# Designing a minibinder against a DUF6848 domain-containing protein

The target is a DUF6848 domain-containing protein, and the sequence used here may represent a single domain of it.

Target sequence: MSDTQPTRKYAPFDLTFTDKWEDKEVELSLRFAKPTKMEIKRLQDVAGKNPTQAARNLLLATIHPDDKERLTEALEEYPGIATTFSTALIRAVGIAADLGN

The binder is an 89-residue minibinder.

Starting design: DDDDRYERILDGIIKYIRRISGRDLSRLSRRLRRLFRILLKIAIRAKPRMSSDDDDDDDDDDDEDDERKSKIITLIIVALMYASAAIDQ

Structure prediction before any mutation:
């Protein structure tokens, strides 16, 4: 039980965009684990019922525990980032890797 | 059963798009309406390809076939998530 508590490996995913209403650049660097096959299956099961919630569920399942509050706050302020980050995760785990394999 | 799972997922996606088309699309841009119509067509055409034939491949192909179906479904879901996010804003 060293300082490497979770066995999951996390990678940073960076997003930068301009918030025109606050006239500022928003920079988010959030750490996500590679989605497991089961987490992808859960995404697939929910997506036809509520696609936006499916995206949020995937992020919440894979977020680094230390980044969870930051993710939640960002999702409340910028709901569209759910789709952006979930797409990046899916690309990293499935589509790009399948082309390389 | 697992052999019907991807078909059930696509049925859910088709149902969702039809519900949005009947309720919300008149309030959306013409481009969003077109996008949902395209997604509906893609999902309907993908559905028969998700049914397993009895045994059309050896062991290696069975794993790759499931991965291919999962990838196709996930790509459709990514597009659906993008289109749906525009409605929620």
């Amino acid at each position: 039980m060293s300082d490497t508590q979770p066995t999951r490996k996390y990678a940073p995913f960076d997003l930068t965009f301009t918030d025109k209403w606050e006239d500022k650049e928003v920079e988010l660097s959030l750490r996500f684990a590679k989605p497991t096959k089961m987490e992808i299956k859960r995404l697939q099961d929910v997506a036809g019922k509520n696609p936006t919630q499916a995206a949020r569920n995937l992020l919440l399942a894979t977020i680094h525990p230390d980044d969870k509050e930051r993710l939640t706050e960002a999702l409340e302020e910028y709901p569209g980032i759910a789709t952006t980050f979930s797409t990046a995760l899916i690309r990293a785990v499935g589509i790009a890797a399948d082309l390389g394999n | 059963d697992d052999d019907d799972r991807y078909e059930r997922i696509l049925d859910g996606i088709i149902k969702y798009i039809r519900r949005i088309s009947g309720r919300d699309l008149s309030r959306l841009s013409r481009r969003l309406r077109r996008l949902f119509r395209i997604l509906l067509k893609i999902a309907i055409r993908a559905k028969p390809r998700m049914s397993s034939d009895d045994d059309d491949d050896d062991d290696d192909d069975d794993d790759e076939d499931d991965e291919r179906k999962s990838k196709i479904i996930t790509l459709i879901i990514v597009a659906l998530m993008y289109a749906s996010a525009a409605i929620d804003q």

The site on the target has a helical stretch running from Ile40 to Ala55, a second helical stretch from Thr83 to Arg91, and a loop from Gly94 to Leu99. All structures and outcomes described here come from modeling, so every statement about binding is a prediction and not a measurement.

The starting design meets this site with two helices. From binder helix 1, Arg5 forms a salt bridge with target Asp45 and hydrogen bonds with target Gln44 and the backbone of Lys41, while binder Ile9 and Tyr16 rest against target Gln44 and Pro51, respectively. Binder helix 3 supplies the remaining contacts, from Ser70 to Ser84.

Each variant carries one mutation in the binder and is compared with the parent, meaning the best design up to that point.

## 1. I44R

I44R, in binder helix 2, is strongly disfavored by the calculation. Neither the original isoleucine nor the arginine keeps a steady contact with the target, so the interface contacts do not explain the loss. One possibility is that binder Ile44 helps hold the binder's own helices together, a job poorly suited to a long, charged side chain. The starting design remains the parent.

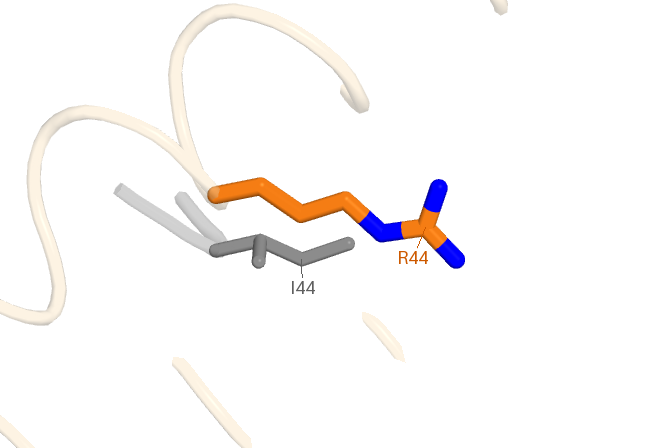
Close-up of I44R, with no target residue near enough to be drawn; in the close-ups, the old side chain is gray, the new one orange and target residues blue. The close-ups each come from a single predicted structure, whose polar contacts are dashed; only those that persist from model to model count as bonds in the text.

## 2. L80I

With L80I, in binder helix 3, computed binding goes down sharply. Leu80 lies against target Pro51 in the parent, whereas the isoleucine variant cannot be placed on the target with confidence. The two side chains have the same size and similar hydrophobicity, but isoleucine branches right next to the backbone. This suggests that shape matters here, although there is no reliable model in which to check it.

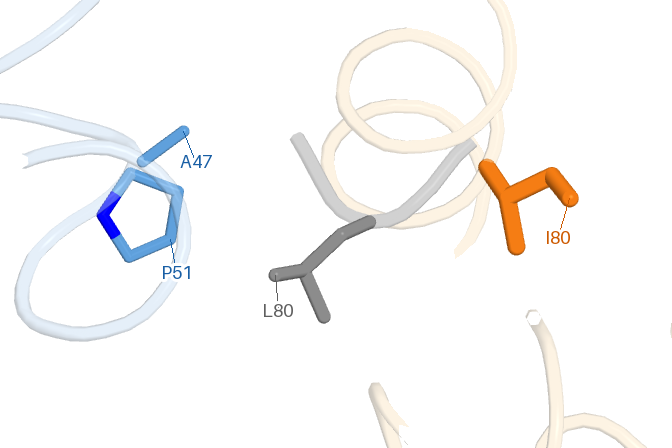
Close-up of L80I with target Ala47 and Pro51.

## 3. L80Q

L80Q is predicted to bind far worse than the parent. The model again fails to settle on a trustworthy complex, so no new contacts can be assigned. Glutamine is comfortable in a helix and has no branch next to the backbone, but it ends in a polar amide. That group is probably a poor substitute for leucine's methyl groups against the nonpolar ring of target Pro51.

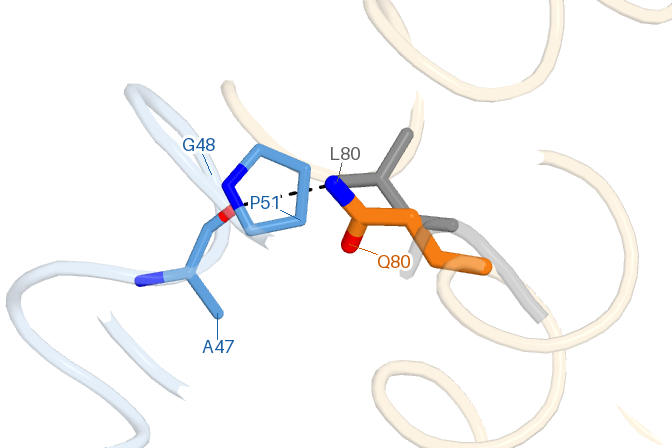
Close-up of L80Q with target Ala47, Gly48 and Pro51.

## 4. L80F

The predicted effect of L80F is strongly negative. Leucine's contact with target Pro51 gives way to an uncertain binding arrangement. Phenylalanine is hydrophobic, and aromatic rings often stack well on proline, but this one may be too large or rigid for the space. Taken together, the three substitutions suggest that binder position 80 needs both the nonpolar character and the particular shape of leucine. Leu80 stays.

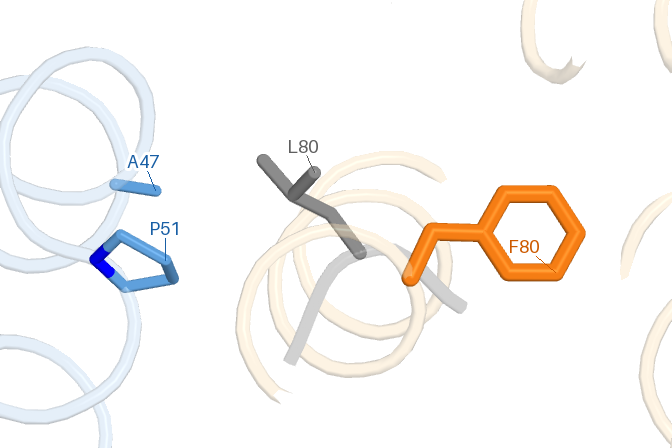
Close-up of L80F with target Ala47 and Pro51.

## 5. L75A

L75A, in binder helix 3, is favored by the calculation. Leu75 contacts Ile95 in the target loop, while the smaller alanine sits against Ala96, Ala97 and Leu99 of the same loop. Other contacts appear with it. Binder Lys71 gains a backbone-to-backbone hydrogen bond with target Ala97, binder Thr74 meets target Ala96, and binder Tyr82 reaches target Thr87.

A reasonable inference is that leucine holds the loop away, and that a single methyl group lets it settle along the helix. Removing atoms can enlarge an interface in this way. L75A is carried forward in the new parent.

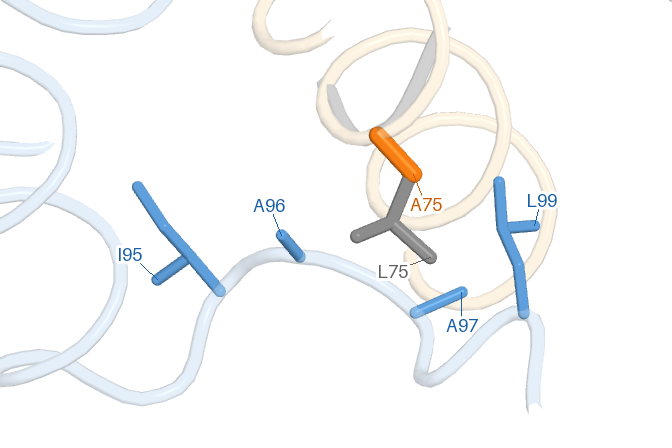
Close-up of L75A with target Ile95, Ala96, Ala97 and Leu99.

## 6. S70A

Computed binding goes down with S70A, in binder helix 3. The serine forms a hydrogen bond with target Gln44, but alanine has no hydroxyl and only grazes that residue. The contact between binder Thr74 and target Ala96 also disappears. The glutamine amide can both donate and accept hydrogen bonds, so losing a small polar partner beside it is a likely cause of the decline. The parent keeps Ser70.

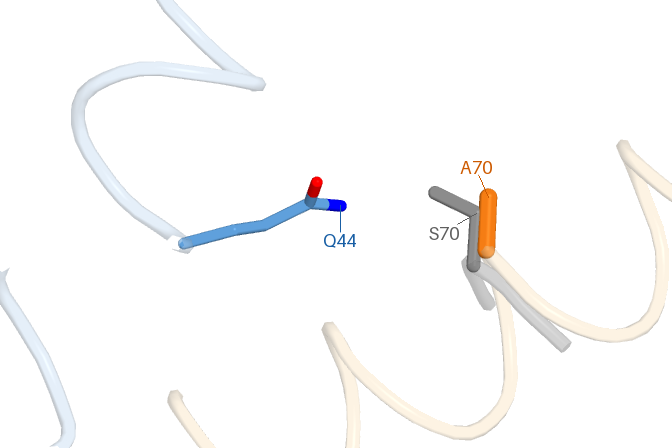
Close-up of S70A with target Gln44.

## 7. I77G

The calculation heavily disfavors I77G, in binder helix 3. Ile77 fits against target Leu43, Gln44 and Ala47, and glycine retains only a faint contact with Ala47. At the target loop, binder Lys71 loses its backbone hydrogen bond with Ala97 and binder Thr74 loses Ala96.

Two contacts are gained, a backbone hydrogen bond between binder Ser70 and target Gln44 and a contact between binder Met81 and target Leu43, but they evidently do not compensate. Glycine probably leaves a cavity in the middle of the interface, and its flexibility may also weaken the helix. Ile77 is retained.

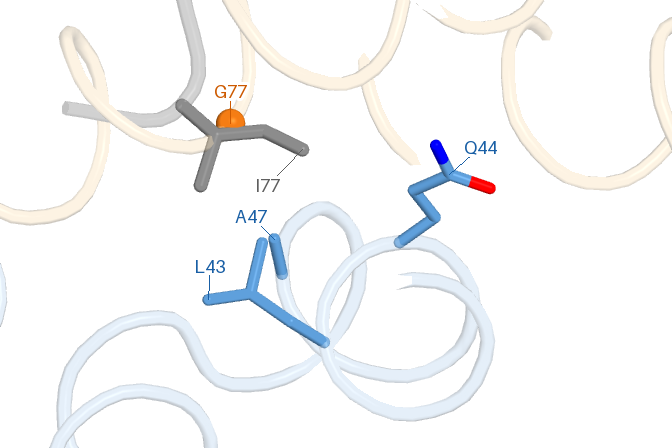
Close-up of I77G with target Leu43, Gln44 and Ala47.

## 8. A75I

A75I lowers computed binding by a wide margin. Ala75 nestles against target Ala96, Ala97 and Leu99, while the isoleucine variant yields no dependable model of the complex. Both leucine and isoleucine now fare worse than alanine at this position, consistent with limited room under the target loop. Isoleucine's bulk close to the backbone may be especially hard to accommodate. Ala75 stays in the parent.

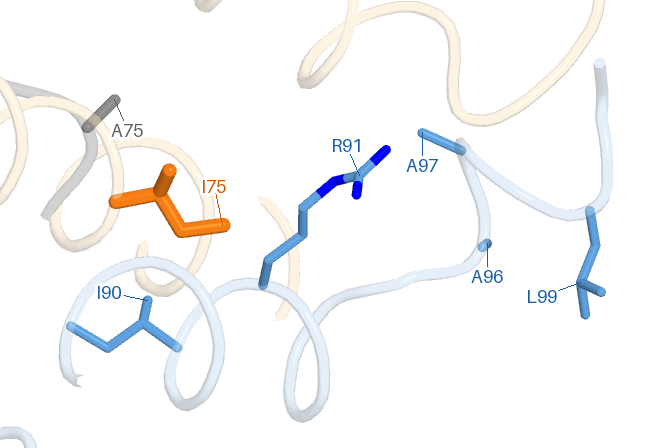
Close-up of A75I with target Ile90, Arg91, Ala96, Ala97 and Leu99.

## 9. M81A

For M81A, in binder helix 3, the predicted effect is large and negative. Met81 touches target Pro51 and Ala55 and has a backbone hydrogen bond with target Thr83. Alanine keeps only the Pro51 contact.

The far end of the interface shifts too. Binder Lys71, Thr74 and Ala75 lose contacts with target Ala97, Ala96 and Leu99, respectively, while binder Ile42 picks up Leu99. The simplest reading is that alanine is too short to fill the space between the target's two helical stretches. The mutation is dropped.

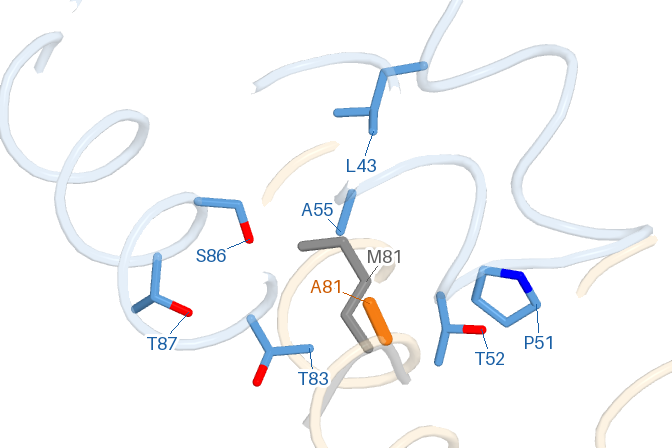
Close-up of M81A with target Leu43, Pro51, Thr52, Ala55, Thr83, Ser86 and Thr87.

## 10. Y82Q

Computed binding goes up with Y82Q, in binder helix 3. Tyrosine contacts target Thr83 and Thr87, and glutamine contacts only Thr83. The gain therefore comes with no added contact, and its cause is unclear. A slimmer, flexible polar side chain may suit this threonine-lined surface better than an aromatic ring, and glutamine is also a good helix former. Y82Q joins L75A in the new parent.

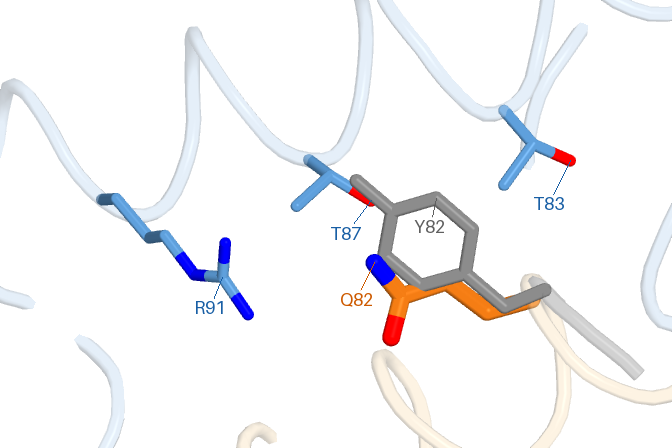
Close-up of Y82Q with target Thr83, Thr87 and Arg91.

## 11. Y6K

Y6K, in binder helix 1, is predicted to bind much worse. The tyrosine only brushes target Gln44, and the lysine makes no lasting contact with the target. Elsewhere, binder Ser84 loses target Pro51 and binder Ile42 gains target Leu99.

These small changes hardly account for so large a drop. The aromatic ring may help brace helix 1 against the rest of the binder, or an added positive charge may be unwelcome beside binder Arg5. The parent keeps Tyr6.

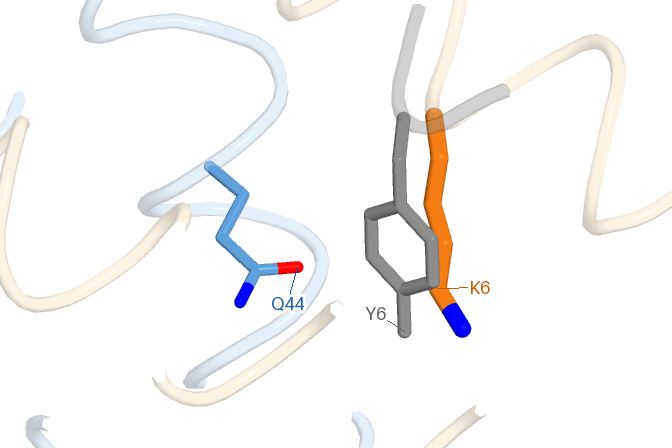
Close-up of Y6K with target Gln44.

## 12. K71E

K71E, in binder helix 3, leaves computed binding essentially unchanged. Lys71 runs along target Ile95, Ala96 and Ala97 and makes a backbone hydrogen bond with Ala97, whereas glutamate has just a slight contact with Ile95. Binder Thr74 and Ala75 both lose target Ala96. In exchange, binder Ile42 meets target Leu99, and binder Ser70 gains a backbone hydrogen bond with target Gln44.

The tolerated charge reversal suggests that charge matters little here. The lost loop contacts may be individually dispensable, or the gains may offset them. With no clear improvement, Lys71 stays.

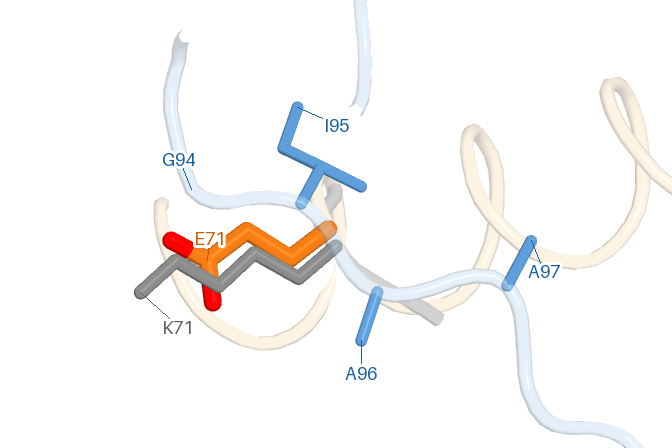
Close-up of K71E with target Gly94, Ile95, Ala96 and Ala97.

## 13. I76V

The predicted effect of I76V, in binder helix 3, is negative. Isoleucine and valine both make only marginal contact with target Leu99, so the contacts offer no explanation. Valine is shorter by one carbon, and that carbon may contribute to packing within the binder that supports helix 3. The mutation is not kept.

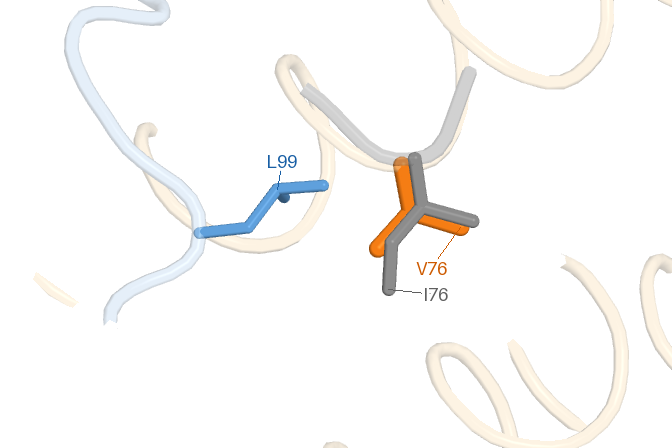
Close-up of I76V with target Leu99.

## 14. D2N

The calculation is about indifferent to D2N, at the start of binder helix 1. Neither aspartate nor asparagine holds a contact with the target. The mutation removes a negative charge while preserving shape, which plausibly matters little at a chain end outside the interface. The parent is unchanged.

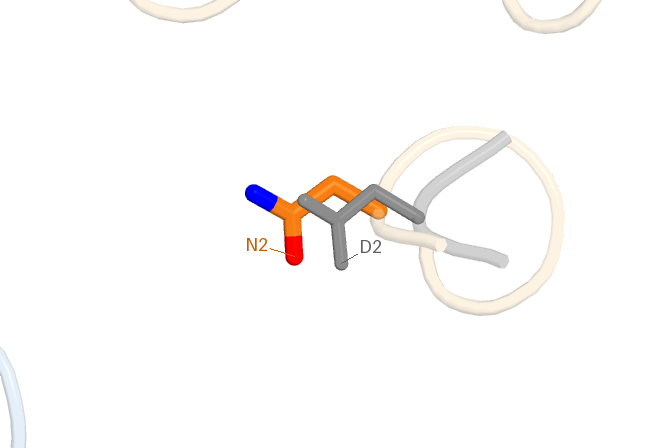
Close-up of D2N, with no target residue near enough to be drawn.

## 15. M81I

M81I is predicted to bind about as well as the parent. Isoleucine keeps methionine's contacts with target Pro51 and Ala55 and adds one with Thr83. At the target loop, binder Lys71 and Thr74 lose Ala96, and the backbone hydrogen bond from Lys71 to Ala97 disappears.

The comparison with M81A is informative. Both variants give up loop contacts, but only alanine loses Ala55, and only alanine suffers a large drop. Binder position 81 thus seems to need enough hydrophobic bulk, with some freedom in shape. Met81 remains in the parent.

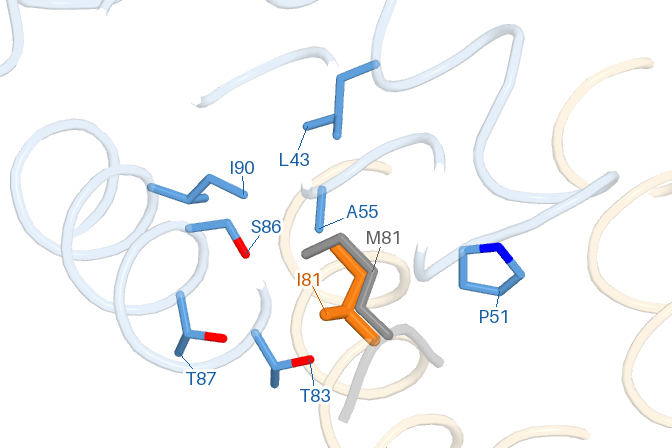
Close-up of M81I with target Leu43, Pro51, Ala55, Thr83, Ser86, Thr87 and Ile90.

## 16. I72M

With I72M, in binder helix 3, computed binding holds roughly steady. The isoleucine skims target Ala97, and the methionine has no consistent target contact. This position appears to contribute little directly to the interface and accepts either hydrophobic side chain. Ile72 is left in place.

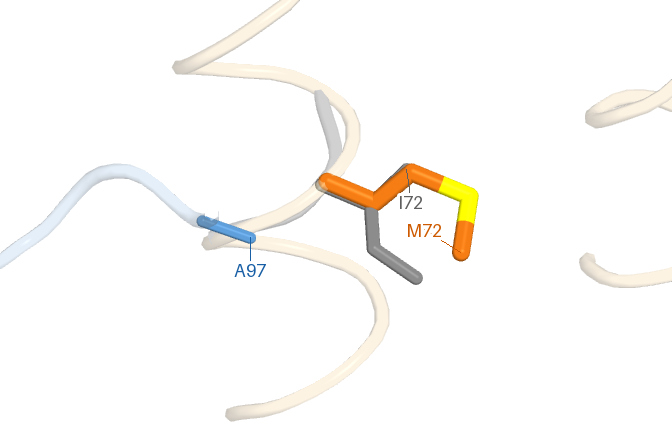
Close-up of I72M with target Ala97.

## 17. I13L

I13L, in binder helix 1, is disfavored by the calculation. Ile13 has only a light contact with target Gly48, while leucine presses against both Ala47 and Gly48. Helix 3 adjusts as well: binder Met81 gains target Thr83, binder Gln82 trades target Thr83 for Thr87, and binder Ser84 loses target Pro51.

Leucine may wedge against the target helix and nudge helix 3 out of its preferred position. Closer contact at one residue does not guarantee a better interface overall. The parent keeps Ile13.

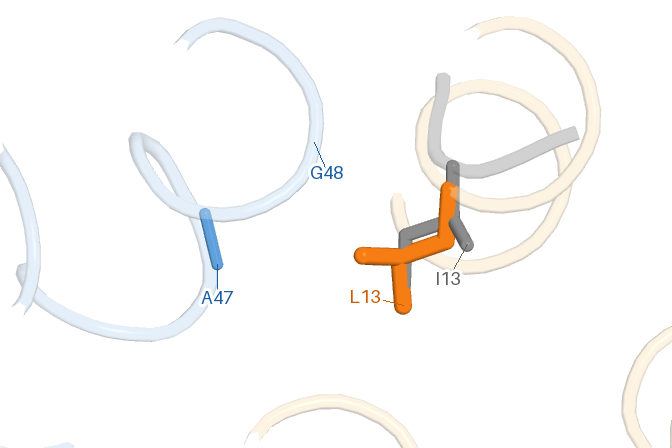
Close-up of I13L with target Ala47 and Gly48.

## The final design

The best design overall carries L75A and Y82Q. It is predicted to bind better than the starting design, and its interface is modeled with confidence.

Final design: DDDDRYERILDGIIKYIRRISGRDLSRLSRRLRRLFRILLKIAIRAKPRMSSDDDDDDDDDDDEDDERKSKIITAIIVALMQASAAIDQ

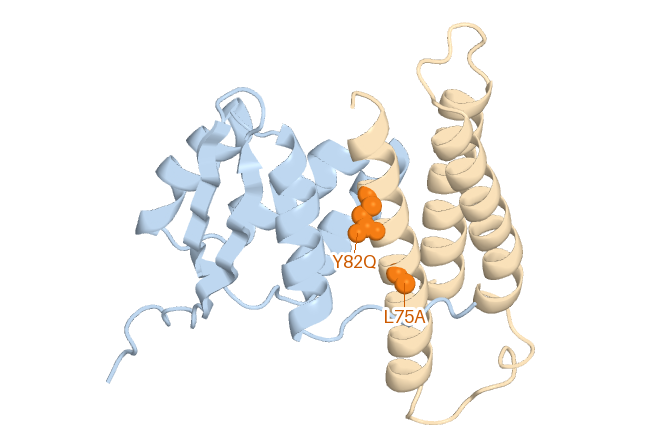
The whole final complex, with the target in pale blue, the binder in pale orange and the side chains that differ from the starting design as orange spheres.

## What this target wants from a binder

The predictions favor a helix with closely fitted nonpolar side chains along its middle. Binder Ile77 covers target Leu43, Gln44 and Ala47. Leucine is preferred at binder position 80, beside target Pro51, and either methionine or isoleucine serves at position 81, reaching target Pro51 and Ala55. Binder Val78 also contacts target Thr87 and Ile90, though no variant tests it.

Around target Gln44, the models favor polar partners. Binder Arg5, Ser70 and Thr74 all form hydrogen bonds with it, and the serine, the only one tested, does better than alanine. Beside the target loop, a small residue is favored at binder position 75. Near target Thr83, glutamine is preferred to tyrosine at binder position 82.

The calculation argues against bulk at binder position 75, stripping the side chains at 77 or 81, and isoleucine, glutamine or phenylalanine at 80. It also favors keeping binder Tyr6, Ile13, Ile44 and Ile76, which touch the target little or not at all and may support the binder's own structure. Binder positions 2, 71 and 72 tolerate the substitutions tried, with no predicted gain.